# Fitting a nanobody to a polyketide cyclase

The starting design was a nanobody (VHH) that could not be placed with confidence on its target, a polyketide cyclase from Eubacteriales. All structures and binding changes described here were predicted by computer rather than measured in the lab.

Target sequence: MESMQKEIAKAFLQGVVTDKVREVYDLYTLPDFKHHNGFFSGDRESLLQGMIQSNEMFPNKKLTIKLAVAESPYVTVFSHVQITEGKEAAVVHIYRFKGEKIAEMWDISQEVSKDSPNKNGVF

Starting nanobody: EVQLVESGGRLVRTGGSLRLSCAASGRTSSSYDMGWFRQAPGKEREVVAAIFSRDGNTWHADFVKGRFTISRDNAKNTVYLQMNSLKPEDTAVYYCAAGHIGAHYPEFDYWGQGTQVTVSS

Numbering runs sequentially along each chain, not by an antibody scheme. Each variant was made from the running best and compared with it, and only improvements were carried forward.

## The CDR2 and CDR3 loops

The first variant, F52R + D55N, made the binder's CDR2 loop more positive at two positions with no assignable contacts. It was predicted to weaken binding. The placement remained uncertain, leaving no structural explanation.

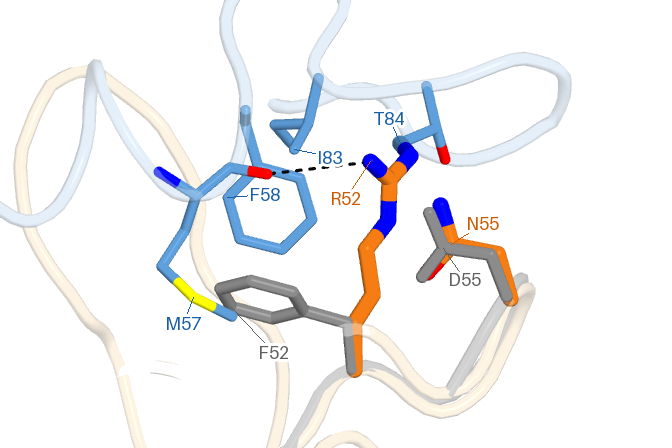
F52R + D55N near target M57, F58 and I83, with the old binder laid onto the new pose, old side chains in gray, new ones in orange and target residues in blue. In every panel, a dashed line is a polar contact in that particular model; the discussion ignores those that don't recur across predictions.

Y105L exchanged a CDR3 tyrosine, whose partners were also unknown, for leucine. The replacement was expected to reduce affinity. Again, no reliable pose emerged to show why.

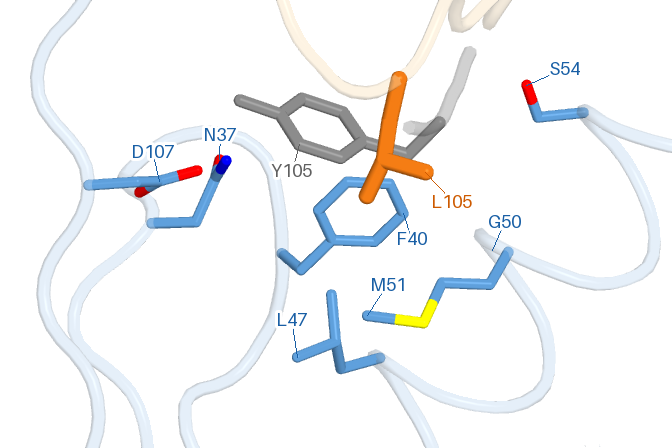
Y105L among target N37, F40, L47 and M51.

R54S + H100R removed an arginine from CDR2 and introduced one in CDR3, at positions still lacking defined contacts. The pair was predicted to strengthen binding and became the running best. The nanobody now had a definite pose: its S54 grazed target G86 and K87, and its R100 formed a salt bridge with target E111. Reduced bulk and the new charge pair may both have helped.

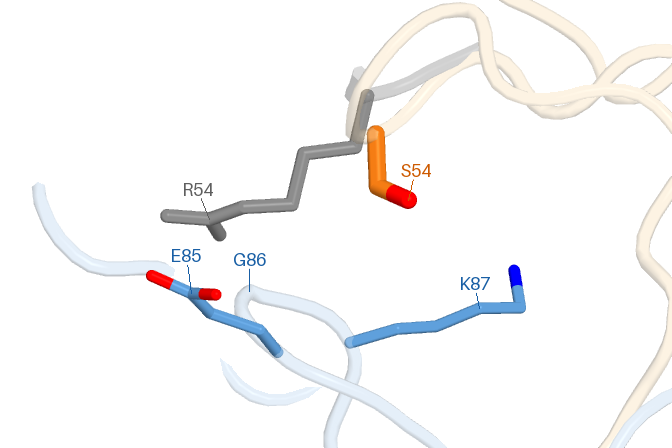
R54S beside target E85, G86 and K87, with the old binder laid onto the new pose.

## Along CDR3

R100N replaced the arginine paired with target E111 by a shorter, neutral residue. Predicted affinity fell. N100 made no consistent contact, and binder P106 shifted from target G50 to Q53. Arginine's reach and charge probably both mattered in this pose.

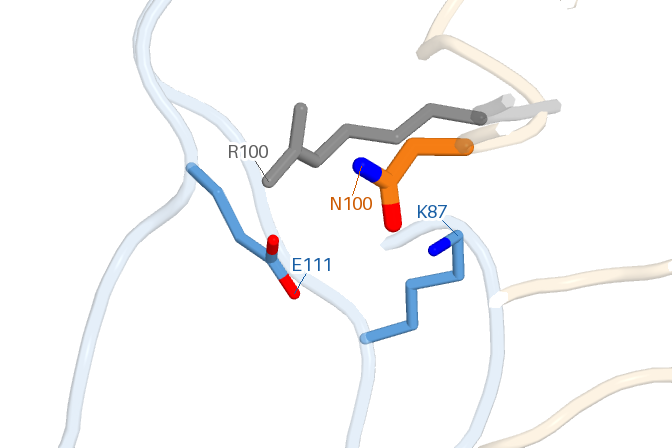
R100N near target K87 and E111.

Binder E107 lay against target F39, and E107F gave it an aromatic ring. This was expected to reduce affinity. Although neighboring rings often pack well, the variant could not be positioned reliably, so the cause remained unclear.

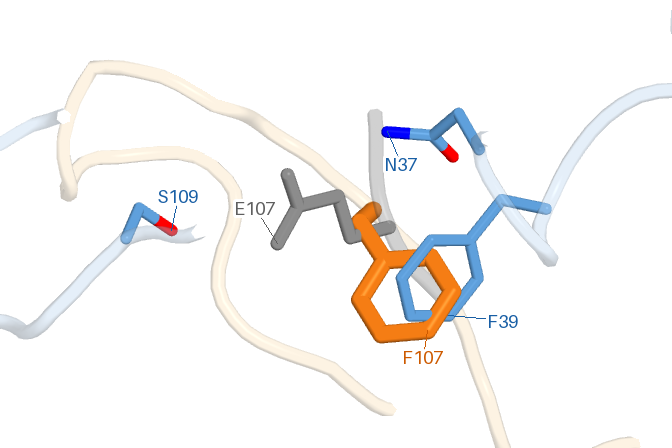
E107F near target N37, F39 and S109, with the variant laid onto the earlier design's pose.

H104V put a small branched residue in place of a histidine resting on target V91 and H93. Binding was predicted to weaken greatly. The pose became uncertain, perhaps because valine was too short to fill the space against these strand residues.

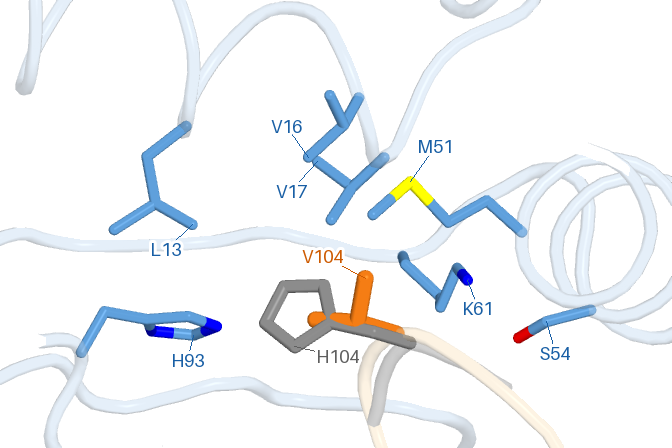
H104V among target L13, V16, V17 and H93.

E107I returned to the glutamate beside target F39, this time with an aliphatic side chain. A large loss of affinity was predicted. No dependable pose survived. Together with E107F, this suggested that the position needed polarity or charge despite its nonpolar neighbor.

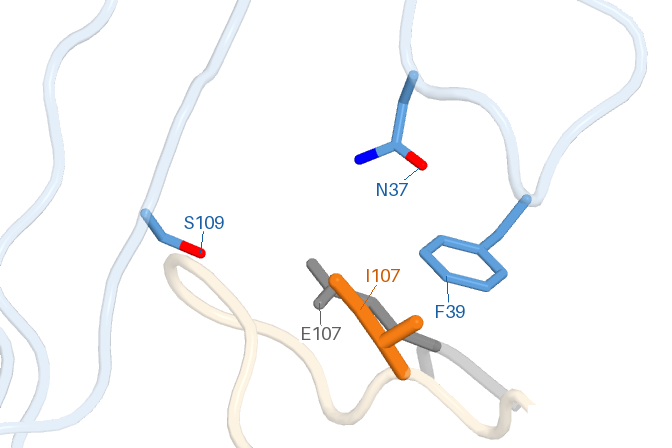
E107I near target N37, F39 and S109.

P106A replaced the proline that touched G50 in a target helix. It was expected to enhance affinity substantially and joined the running best. A106 formed a backbone-to-backbone hydrogen bond with target G50 and nestled against target Q53 and S54. Proline lacks a backbone NH, so supplying one while removing the ring plausibly let the loop settle onto the helix.

Contacts changed elsewhere too. Binder F52 met target K87, and binder S54 hydrogen-bonded to target K87 and E111. The salt bridges from binder D33 to target K87 and from binder R100 to target E111 disappeared, as did the contact of binder I101 with target M57.

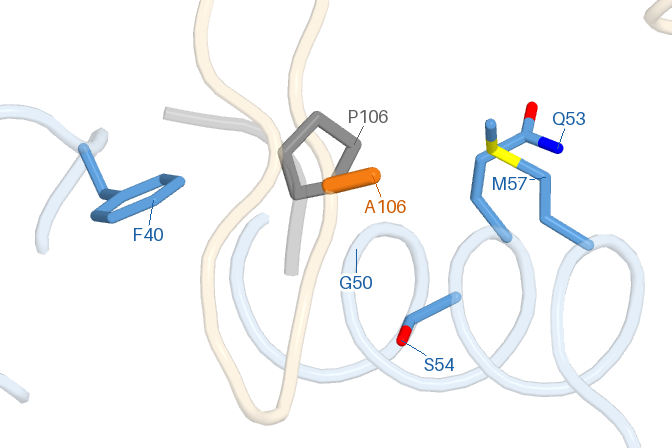
P106A beside target G50, Q53 and S54.

## CDR2 and the target helix

W59L + A106Y altered two binder positions. W59 touched target M57 and F58 and hydrogen-bonded to the M57 backbone, while A106 sat against target G50, Q53 and S54. The combination was predicted to weaken binding. L59 kept the packing without the hydrogen bond, and Y106 left the helix for target F58. Despite new contacts elsewhere, CDR2 also lost a hydrogen bond to target E111 and a salt bridge to target K87. Tyrosine may have been too bulky, but either replacement could have been responsible.

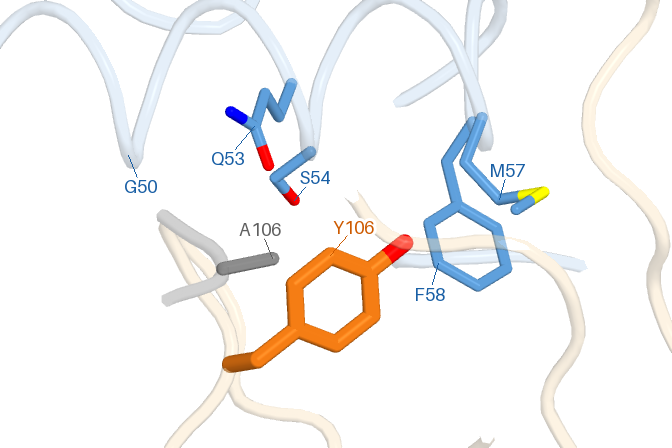
A106Y near target G50, Q53, M57 and F58.

D55Q neutralized a binder aspartate that formed a salt bridge with target K87 but also lay near the like-charged target E111. Expected affinity dropped. Q55 only brushed E111, suggesting that the attraction to lysine had outweighed the repulsion.

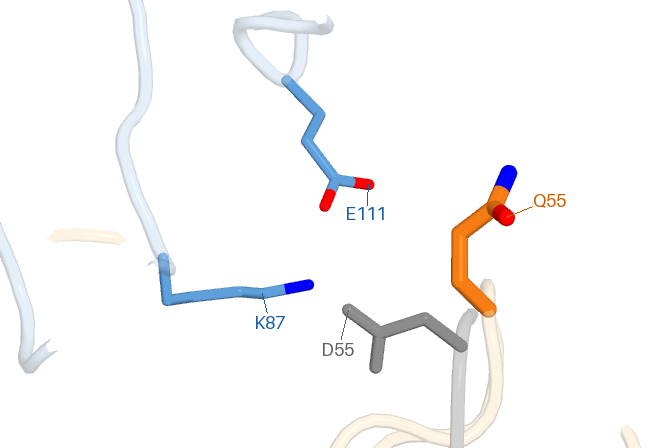
D55Q beside target K87 and E111.

Binder A50 made only glancing contact with target M57, and A50W greatly enlarged it. The prediction was weaker binding. Tryptophan found no lasting partner, while binder F108 came against target Q53 and M57. The added bulk may have rearranged its neighbors instead of filling a gap.

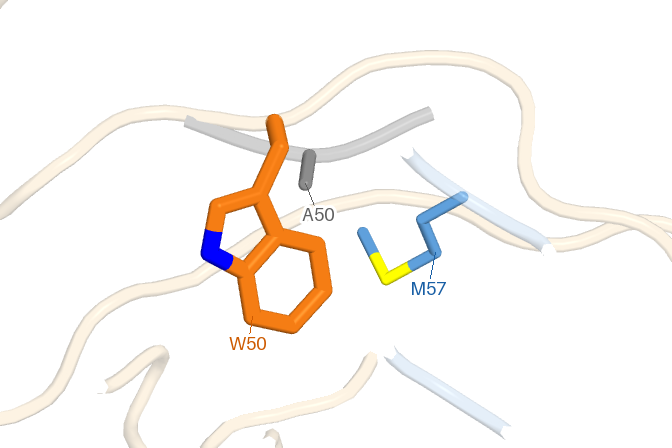
A50W near target M57.

## Binder Y105 and its surroundings

F52E + Y105D replaced two aromatic residues with acids. F52 had leaned on target K87. Y105 had hydrogen-bonded to target H35, N37 and D107, and also touched target F40, L47, G50 and M51. Predicted affinity was essentially unchanged, and the running best stood.

E52 formed a salt bridge with target K87, though close to the negative E111. D105 kept the contacts with target F40, L47, G50 and M51 but none of tyrosine's hydrogen bonds. Binder S54 lost its hydrogen bonds as well, while binder D109 gained one to target S41. The gains and losses may have cancelled.

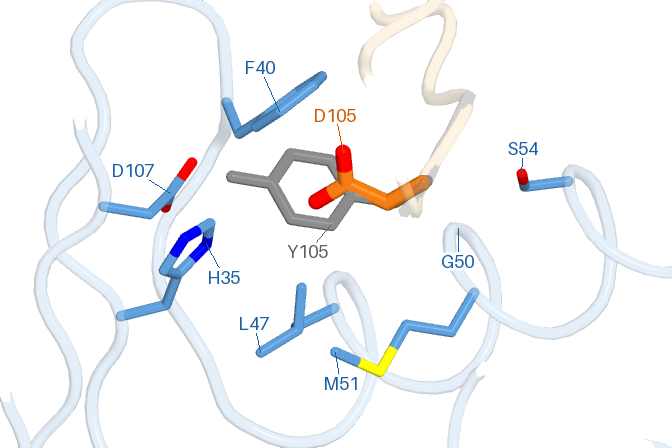
Y105D among target H35, F40, L47, M51 and D107.

A103V + Y105L enlarged an alanine lying on target V81 and I83 and put leucine in the same tyrosine site. This variant was expected to reduce affinity sharply. V103 moved to target V91, and L105 retained only target F40. Binder W59 lost its hydrogen bond, and binder E107 its packing against target S41. The earlier Y105L result suggested that leucine contributed, although crowding by valine may have added to the cost.

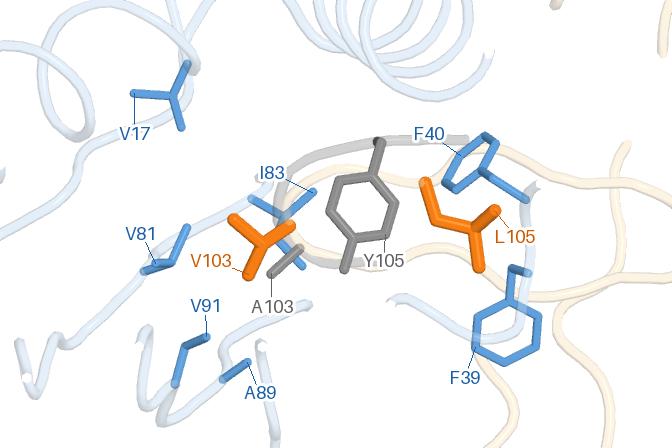
A103V + Y105L near target F40, V81, I83 and V91.

## Polar contacts of the two loops

S54R restored the original arginine where the binder's serine hydrogen-bonded to target K87 and E111. Much weaker binding was predicted. R54 merely skimmed E111, probably because a long, positive side chain fitted poorly beside the lysine. This reversal isolated the value of serine in the running best.

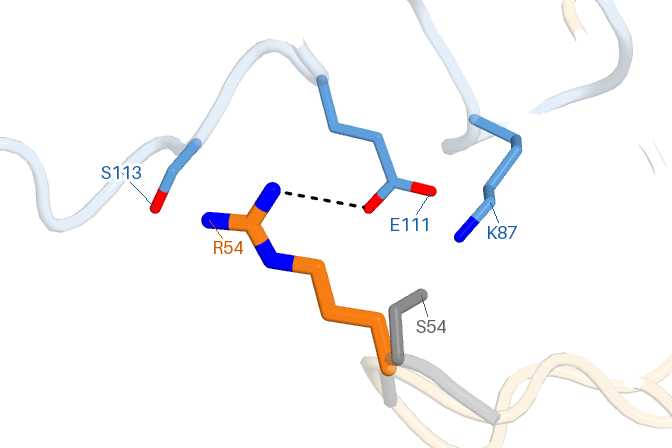
S54R beside target K87, E111 and S113.

D55Y + E107W exchanged two binder acids for aromatics. D55 had paired with target K87, while E107 by now touched target F40 and S41, hydrogen-bonding to the serine's backbone and side chain. The replacements were expected to reduce affinity. Y55 lay against target E111 and S113, W107 met target F40 and Q49, and binder W59 lost target M57 while gaining T84. The new packing apparently failed to repay the lost polar bonds, though the two effects could not be separated.

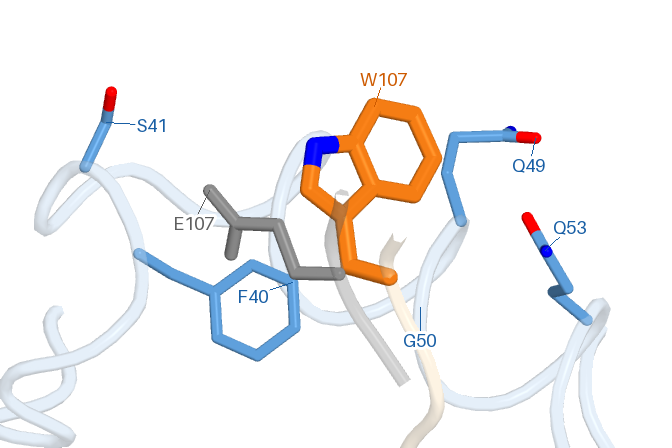
E107W near target F40, S41 and Q49.

## CDR3 against the target strands

H104I replaced a binder histidine now bordered by target L13, L63, V91 and H93. It was predicted to strengthen binding and was kept. I104 contacted target V17, V81 and H93. These largely nonpolar surroundings probably suited isoleucine better than histidine, and its extra carbon may have supplied the reach that valine lacked.

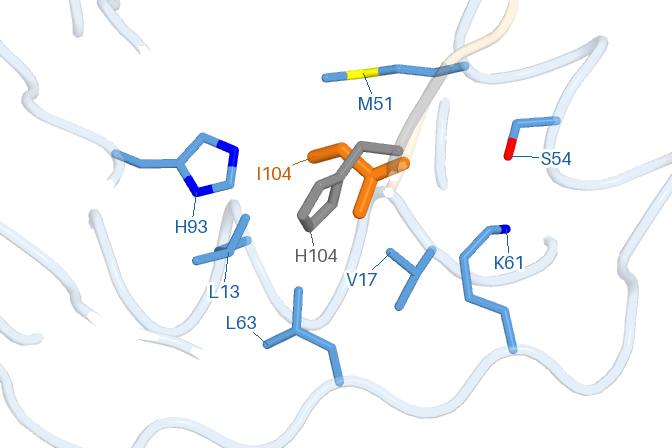
H104I among target L13, V17, L63 and H93.

## The interface as a whole

The best design overall carried R54S + H100R + H104I + P106A. It had a confidently modelled interface and was expected to bind far more strongly than the starting nanobody.

Final sequence: EVQLVESGGRLVRTGGSLRLSCAASGRTSSSYDMGWFRQAPGKEREVVAAIFSSDGNTWHADFVKGRFTISRDNAKNTVYLQMNSLKPEDTAVYYCAAGRIGAIYAEFDYWGQGTQVTVSS

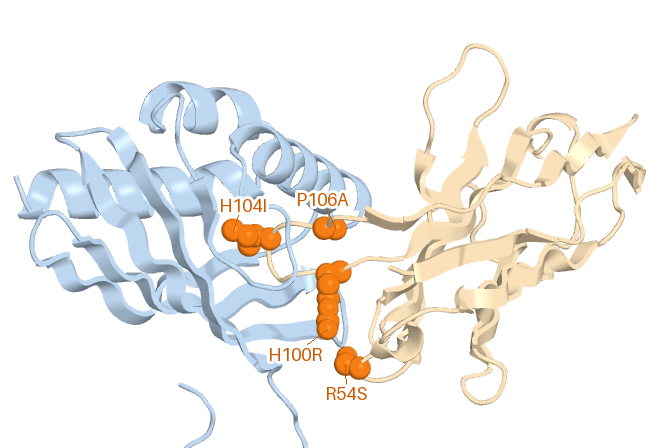
The final complex, with the target in pale blue, the binder in pale orange and side chains differing from the start as orange spheres.

The predictions favor a CDR3 that fits closely against the target's strands and helices. That means isoleucine at binder position 104 for nonpolar packing, a small residue with a free backbone NH at 106, and glutamate at 107 to bond with target S41. Tyrosine at 105 combines packing with hydrogen bonds, although aspartate was tolerated alongside F52E. Arginine is preferred to asparagine at 100, where it ended against target F39 and F40.

In CDR2, the predictions favor a small polar residue at 54 and an acid at 55, both facing target K87, with W59 covering target M57 and F58. They disfavor arginine at 54, tryptophan at 50, valine at 104, leucine at 105, proline at 106 and hydrophobic replacements at 107.